# Designing a minibinder for an I/LWEQ domain-containing protein

The target is an I/LWEQ domain-containing protein from Bilateria.

Target sequence: MRGMWFCLVQARLVAAATHSLVESANWLVQGQASEEKLISSAKQVASSTAQLLVACKVKAEPDSSSMRGLQAAGNAVKQATDHLVRAAQRSIAQEQEFRLVINQRMVGGIAQEIGAREEILRKERELEEAHERLRQLRLAKYGTTADGIR

Starting binder sequence: EDIVEKEFEELEKRLATAIKKIAAFAAKKKKDASKVSDGDDDDSDGKTSKKIIKIYLIIFLKSLLIFFKNVRKFINKQ

The predicted pose of the binder on its target:
Amino acid sequence: MRGMWFCLVQARLVAAATHSLVESANWLVQGQASEEKLISSAKQVASSTAQLLVACKVKAEPDSSSMRGLQAAGNAVKQATDHLVRAAQRSIAQEQEFRLVINQRMVGGIAQEIGAREEILRKERELEEAHERLRQLRLAKYGTTADGIR
Amino acid sequence: EDIVEKEFEELEKRLATAIKKIAAFAAKKKKDASKVSDGDDDDSDGKTSKKIIKIYLIIFLKSLLIFFKNVRKFINKQ
């Protein structure tokens, strides 16, 4: 039972990392959230998942079918993490290359105005994301103690 | 332990909701891009990278959902 408690603690850490990842992903999809935050969150989930697998394996009986299923699922998470991180890294590199080309073309002013308008829209979405994070932090604080409904 | 089980159930529901939300958003963007696109893939390269990220993100979240279900099975067997 004591060893299972540690597995449960690790599982809750994976869950917390996953929640952060989902929030980062939602901001990325809707706005200009940093792909770097997505990569960081995904790596944190993968690392926490690996730690959980080690903890569970220590407690697993030999030839446990539930442990085999858990290991296979963990391997799938690791592979999905690698694919996601690579895709996000390619997106960052493409954005940097595209931004460099646009900056070189926008030296003349008009294209720079278009870029400035896009930047304004992105910052507006970032601000909305920050307000949502603050609202979620406040809800998590009060919802945990005062309101059981989220 | 019952509290942990309910927390995992709630997390699984949030994961499923997030997967559906992201998938619906990706499908809407693809339809809009097809509607206004003239078939030029160069102009949509940045959008294609974001779509690829969304696809892998959905796969990742689904793999996590399966992973948490397996964690629950493992814990319940112990």

Every structure and outcome here is a computational prediction, and none has been measured in an experiment.

## 1. E7L and L64W

The starting binder is our first template, the design a variant has to beat. What happens when it takes E7L in helix 1 and L64W in helix 2?

Result: The variant ranks worse, and both swaps are dropped. Binder Glu7 forms a salt bridge with target Arg12, which leucine cannot keep. Binder Leu64 rests against target Thr18, Val45 and Val77, whereas tryptophan only hydrogen-bonds to Thr18. The large ring may fit poorly, but either swap could be responsible.

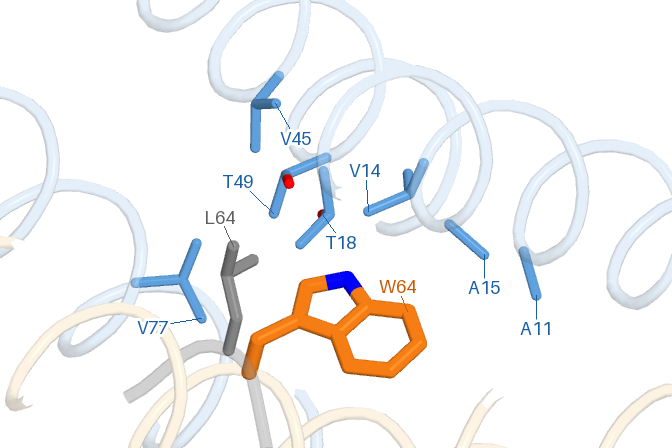
L64W, with the old side chain in gray, the new one in orange and target residues, including Thr18, Val45 and Val77, in blue. These views use one predicted model apiece and draw its polar contacts as dashes; the description keeps to bonds found in a majority of the models.

## 2. L64I

How does the binder fare with L64I, which moves the side chain's branch closer to the backbone?

Result: The ranking is essentially unchanged, so Leu64 stays. Isoleucine keeps target Val45 but leaves Thr18 and Val77, and binder Lys50 loses its salt bridge to target Glu35. A similarly sized hydrophobic residue seems sufficient here.

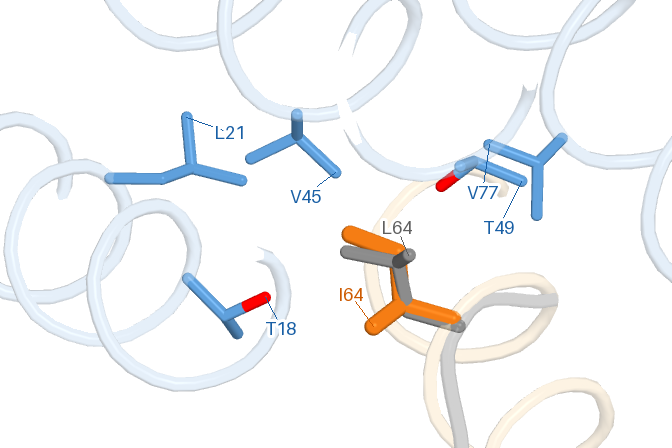
L64I beside target Thr18, Val45 and Val77.

## 3. K73Q

What does removing a positive charge from helix 2 with K73Q do?

Result: Predicted affinity holds level, and the template is kept. Neither lysine nor glutamine holds a lasting contact with the target, which probably explains the indifference. Elsewhere, binder Ala18 parts from target Val22 and the Lys50 bridge to target Glu35 opens, at no evident cost.

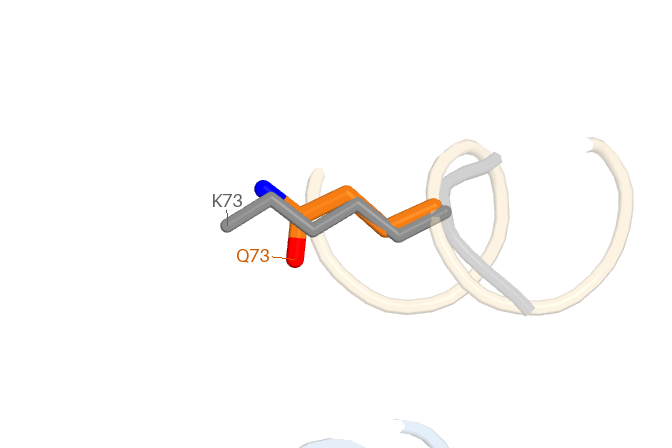
K73Q, with no target residue near enough to be drawn.

## 4. L57F and K73R

What follows from pairing L57F with K73R, both in helix 2?

Result: The variant ties with the template and is set aside. Binder Leu57 touches target Ala25 and Leu84, and phenylalanine extends this to Leu21, Leu28 and Leu38. Binder Arg73 only grazes target Ser65 and Ser66. Other contacts come and go, with binder Leu64 losing target Thr18, for example. The hydrophobic patch appears to have room for a ring, but wider coverage brings this pair no net gain.

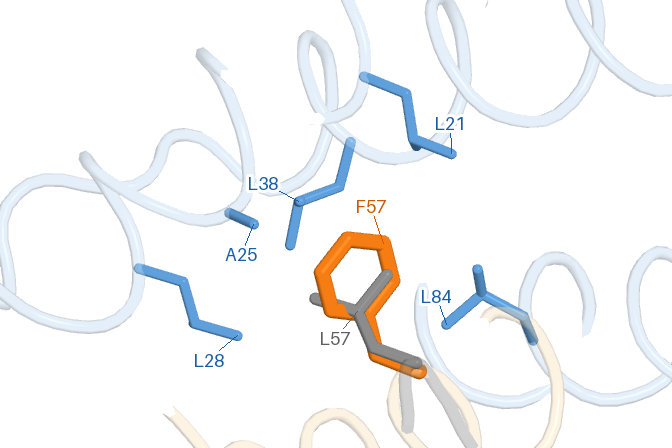
L57F among target Leu21, Ala25, Leu28, Leu38 and Leu84.

## 5. F60I

Does it matter if F60I replaces an aromatic ring in the middle of helix 2?

Result: The swap is expected to make little difference and is not kept. Binder Phe60 spans target Leu21, Ala42, Val45, Val77, Ala80, Thr81 and Leu84, while isoleucine reaches only Ala80, Thr81 and Leu84. Despite its broad reach, the ring appears dispensable.

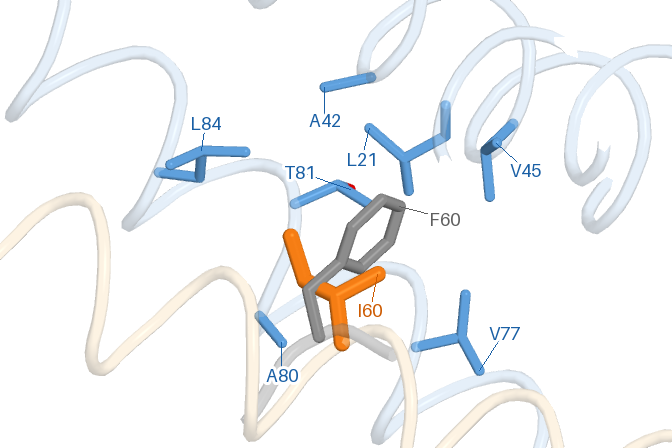
F60I near target Leu21, Val45, Val77, Ala80, Thr81 and Leu84.

## 6. E7Q

What about E7Q, which keeps the side chain's shape and removes its charge?

Result: The variant ranks alongside the template, so Glu7 remains. The salt bridge to target Arg12 fades to a glancing touch, while binder Leu61 picks up target Leu21. The bridge seems to contribute little. That points toward L64W as the problem in variant 1, although leucine at position 7 is never tested alone.

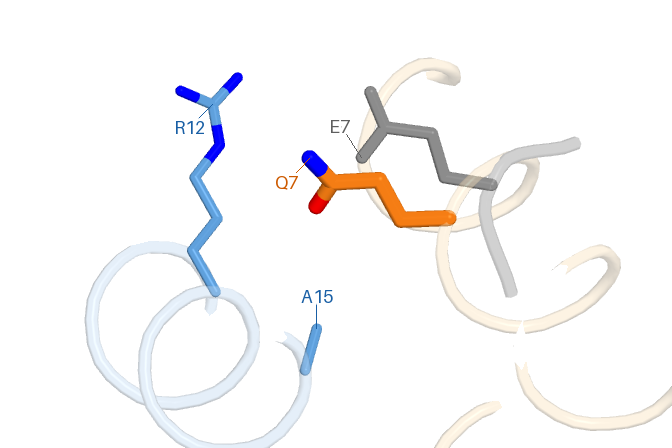
E7Q next to target Arg12 and Ala15.

## 7. K77D

How does K77D, a charge reversal at the end of helix 2, compare?

Result: The two are about even by the score, and the template stands. Binder Lys77 just brushes target Ser66. Aspartate sits against that serine and hydrogen-bonds to it, and binder Lys73 joins the contact. A hydrogen bond at the rim may gain little because water offers the same partnership.

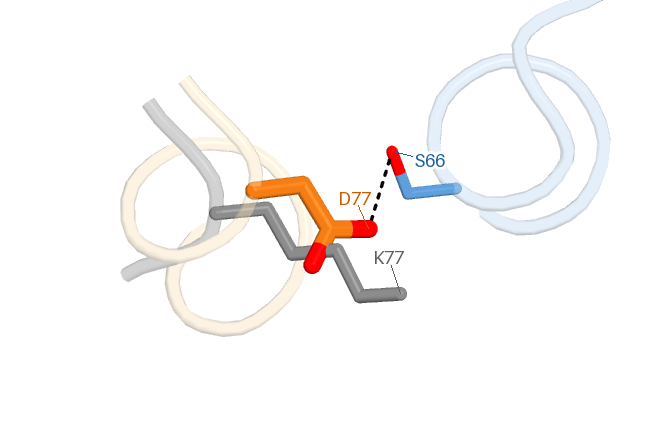
K77D beside target Ser66.

## 8. S63F

What comes of S63F, which puts a large hydrophobic group in place of a small polar one in helix 2?

Result: Predicted affinity hardly moves, so Ser63 stays. Serine lies against target Val77, whereas phenylalanine meets target Ala76 instead, and binder Ala18 loses target Val22. The ring seems to trade one modest contact for another without finding a pocket.

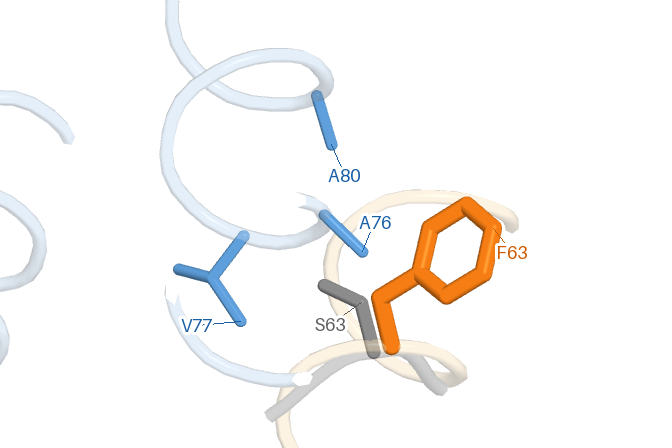
S63F with target Ala76, Val77 and Ala80.

## 9. F8I and F60L

What if each helix gives up a phenylalanine, through F8I and F60L?

Result: The pair ranks neither higher nor lower and is not adopted. Binder Phe8 touches target Ala11, which isoleucine does not hold. Binder Leu60 keeps target Leu21, Val77, Ala80 and Thr81 but releases Ala42, Val45 and Leu84. The swaps could both be neutral, or they could cancel.

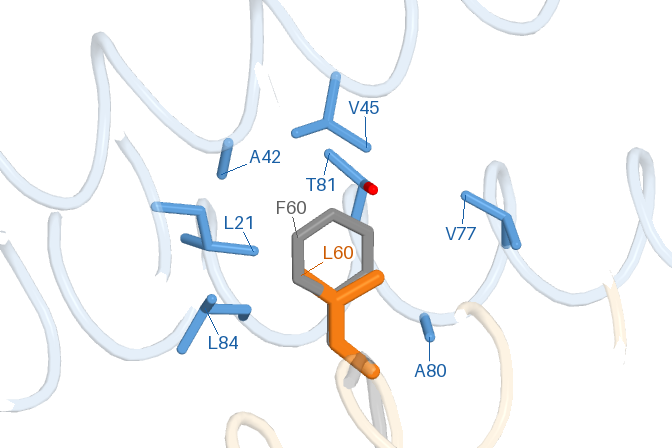
F60L near target Leu21, Val77, Ala80, Thr81 and Leu84.

## 10. I53L and N70H

How do I53L and N70H, both in helix 2, perform together?

Result: They are expected neither to help nor to hurt, leaving the template as it is. Binder Leu53 keeps isoleucine's contacts with target Ala87 and Ala88 and adds Leu28. Binder His70 covers target Gly69, Leu70 and Ala73, just as asparagine does. The Lys50 bridge to target Glu35 is lost, but both new side chains appear to do much the same job as the old.

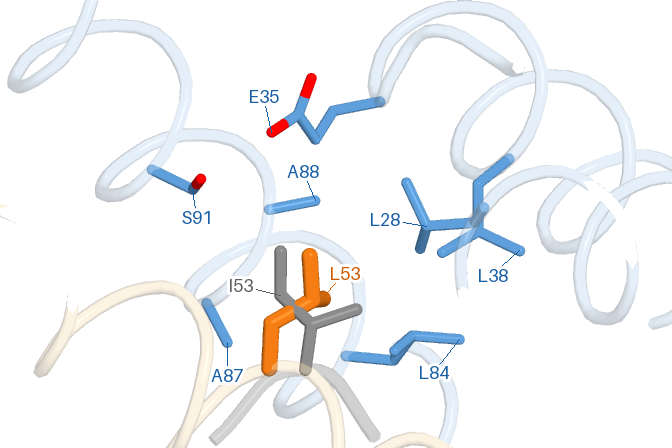
I53L with target Leu28, Ala87 and Ala88.

## 11. E1W

What is the effect of E1W, in the loop at the binder's N-terminus?

Result: The swap is expected to hurt and is discarded. Binder Glu1 has no persistent target partner, while tryptophan reaches target Leu8, and binder Leu57 gains target Leu38. However, binder Ala18, Lys50 and Leu64 lose target Val22, Glu35 and Val77, respectively. The binder may be shifting, but each loss also occurs in neutral variants, so the cause is uncertain.

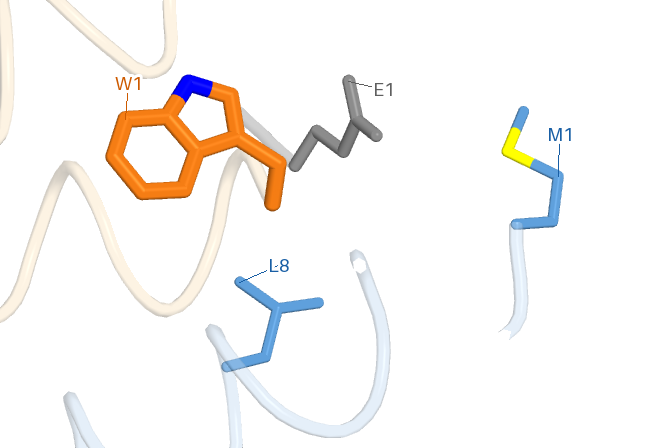
E1W near target Met1 and Leu8.

## 12. L15F

What happens when L15F enlarges a hydrophobic side chain in helix 1?

Result: Predicted affinity is lower, and Leu15 is retained. Both side chains lie against target Thr18, and nothing else is gained or lost, so the contacts do not explain the drop. One possibility is that the rigid ring fits less comfortably between the helices.

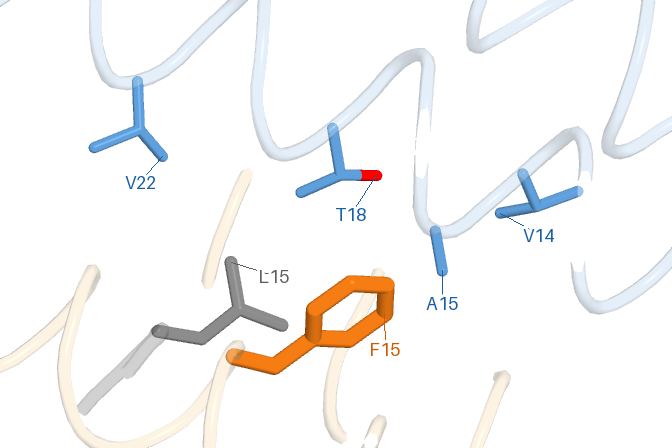
L15F beside target Val14, Ala15, Thr18 and Val22.

## 13. F60L

How does F60L behave on its own?

Result: The variant ranks better and becomes the template. As in variant 9, binder Leu60 contacts target Leu21, Val77, Ala80 and Thr81, a smaller footprint than the ring's. Binder Leu11, Leu57 and Leu61 gain target His19, Leu38 and Leu21, respectively, while binder Leu64 loses target Thr18 and binder Phe67 loses target Leu53.

Leucine may let its neighbors settle more closely. Smaller size alone is not the answer, since isoleucine gives no gain. The comparison with variant 9 also suggests that F8I cancels the benefit there.

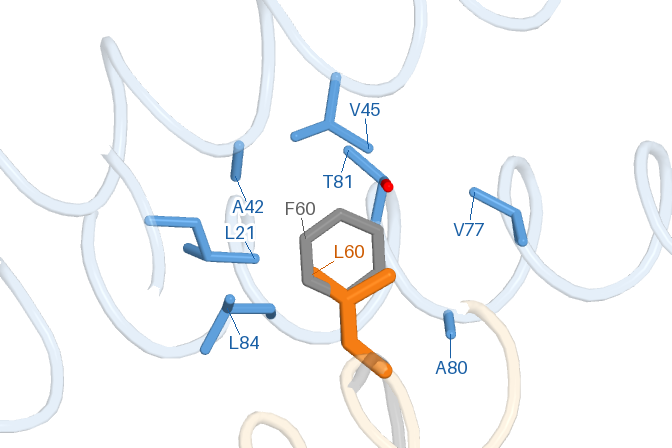
F60L among target Leu21, Ala42, Val45, Val77, Ala80, Thr81 and Leu84.

## 14. L60V

Where does L60V, which shortens that side chain, leave the design?

Result: It ranks about level with the new template, so Leu60 carries forward. Valine gives up target Leu21 and Val77, keeps Ala80 and Thr81, and adds Leu84. These are the contacts isoleucine makes, yet valine matches leucine while isoleucine only matches phenylalanine. The site seems to accept several aliphatic shapes, and contacts alone do not explain their order.

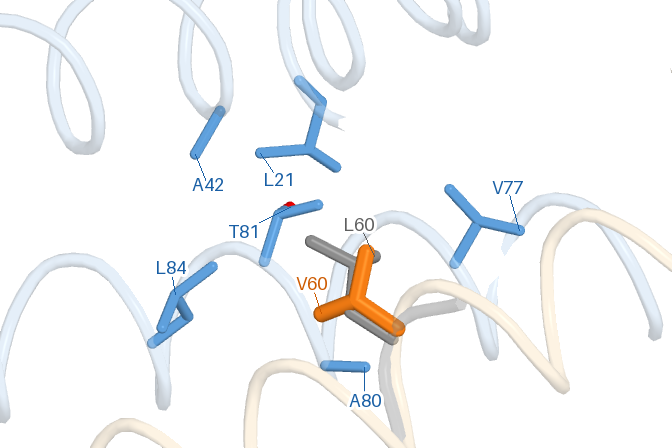
L60V near target Leu21, Val77, Ala80, Thr81 and Leu84.

## 15. E7D

What does E7D do, keeping the charge on a shorter side chain?

Result: Predicted affinity is much the same, and the template keeps Glu7. Aspartate still forms the salt bridge with target Arg12. Taken with E7Q, this suggests that neither exact length nor charge is critical at this binder position.

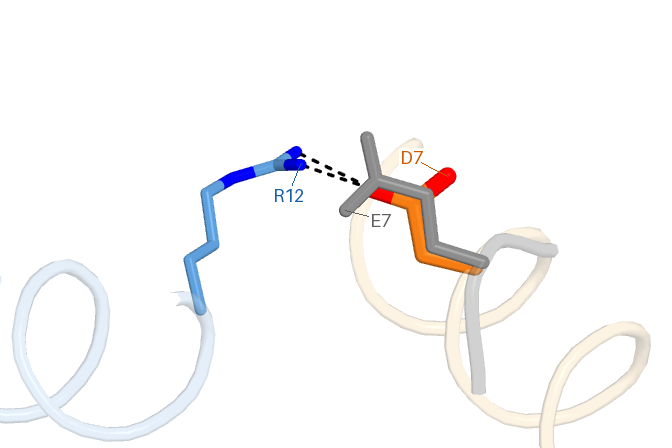
E7D facing target Arg12.

## 16. K21N and F25A

How does the template respond to K21N and F25A, a turn apart in helix 1?

Result: The variant is superior by the score, and both swaps are kept. Binder Lys21 skims target Asn26, and asparagine lightly touches both Asn26 and Val29. Binder Phe25 rests on target Val29, which alanine only grazes. Less bulk may let this part of the helix sit more comfortably, but the contacts offer no clear explanation, and neither swap can be credited alone.

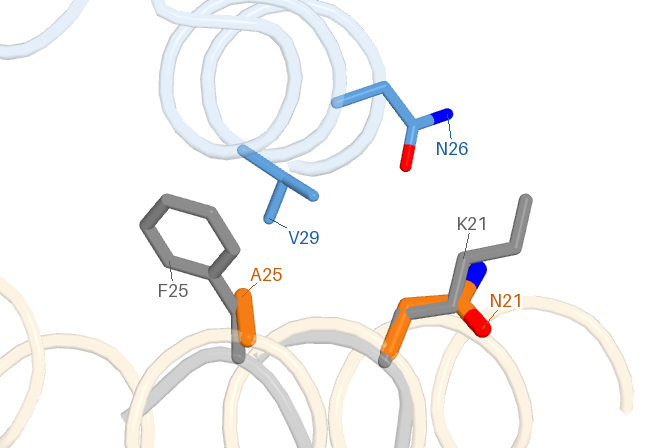
K21N and F25A beside target Asn26 and Val29.

## The final design

The best design carries K21N, F25A and F60L. It ranks higher than the starting binder, and its interface is predicted with confidence.

Final binder sequence: EDIVEKEFEELEKRLATAIKNIAAAAAKKKKDASKVSDGDDDDSDGKTSKKIIKIYLIILLKSLLIFFKNVRKFINKQ

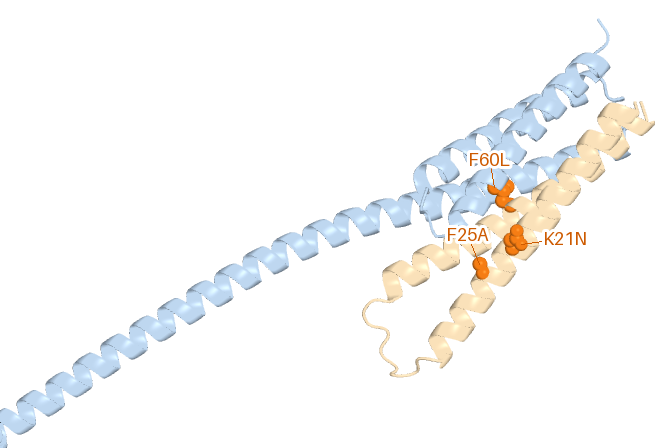
The whole final complex, with the target in pale blue, the binder in pale orange and the side chains that differ from the start as orange spheres.

## What does this target want from a binder?

The predictions favor a long hydrophobic face on binder helix 2. Binder Ile53, Tyr56 and Leu57 cover the region around target Leu84 and Ala87. In the middle, binder Leu60 and Leu64 meet target Leu21, Val45 and Val77. Medium or small aliphatic side chains suit this stretch: leucine or valine at 60, and leucine or isoleucine at 64.

Farther along, binder Phe67 spans target Thr49, Leu52, Leu70 and Val77, Phe68 covers target Val14, Ala15 and Thr18, and Phe74 reaches target Cys56 and Met67. These rings are never swapped, so their importance is inferred from contacts alone.

Helix 1 adds binder Leu11, Leu15 and Ile22 along the target helix running from Ala15 to Val29. Here the predictions favor leucine over phenylalanine at 15, the smaller pair Asn21 and Ala25, and, tentatively, keeping Phe8.

Polar contacts look more forgiving. Variants can lose the bridge from binder Glu7 to target Arg12, or from binder Lys50 to target Glu35, without ranking lower, and an added hydrogen bond to target Ser66 earns no clear gain.

The main thing to avoid is bulk added for its own sake. Trp1, Phe15 and, with E7L, Trp64 all lower the binder's predicted affinity, and rings at 57 and 63 bring no advantage in the variants tried. Both predicted improvements come from variants with smaller side chains.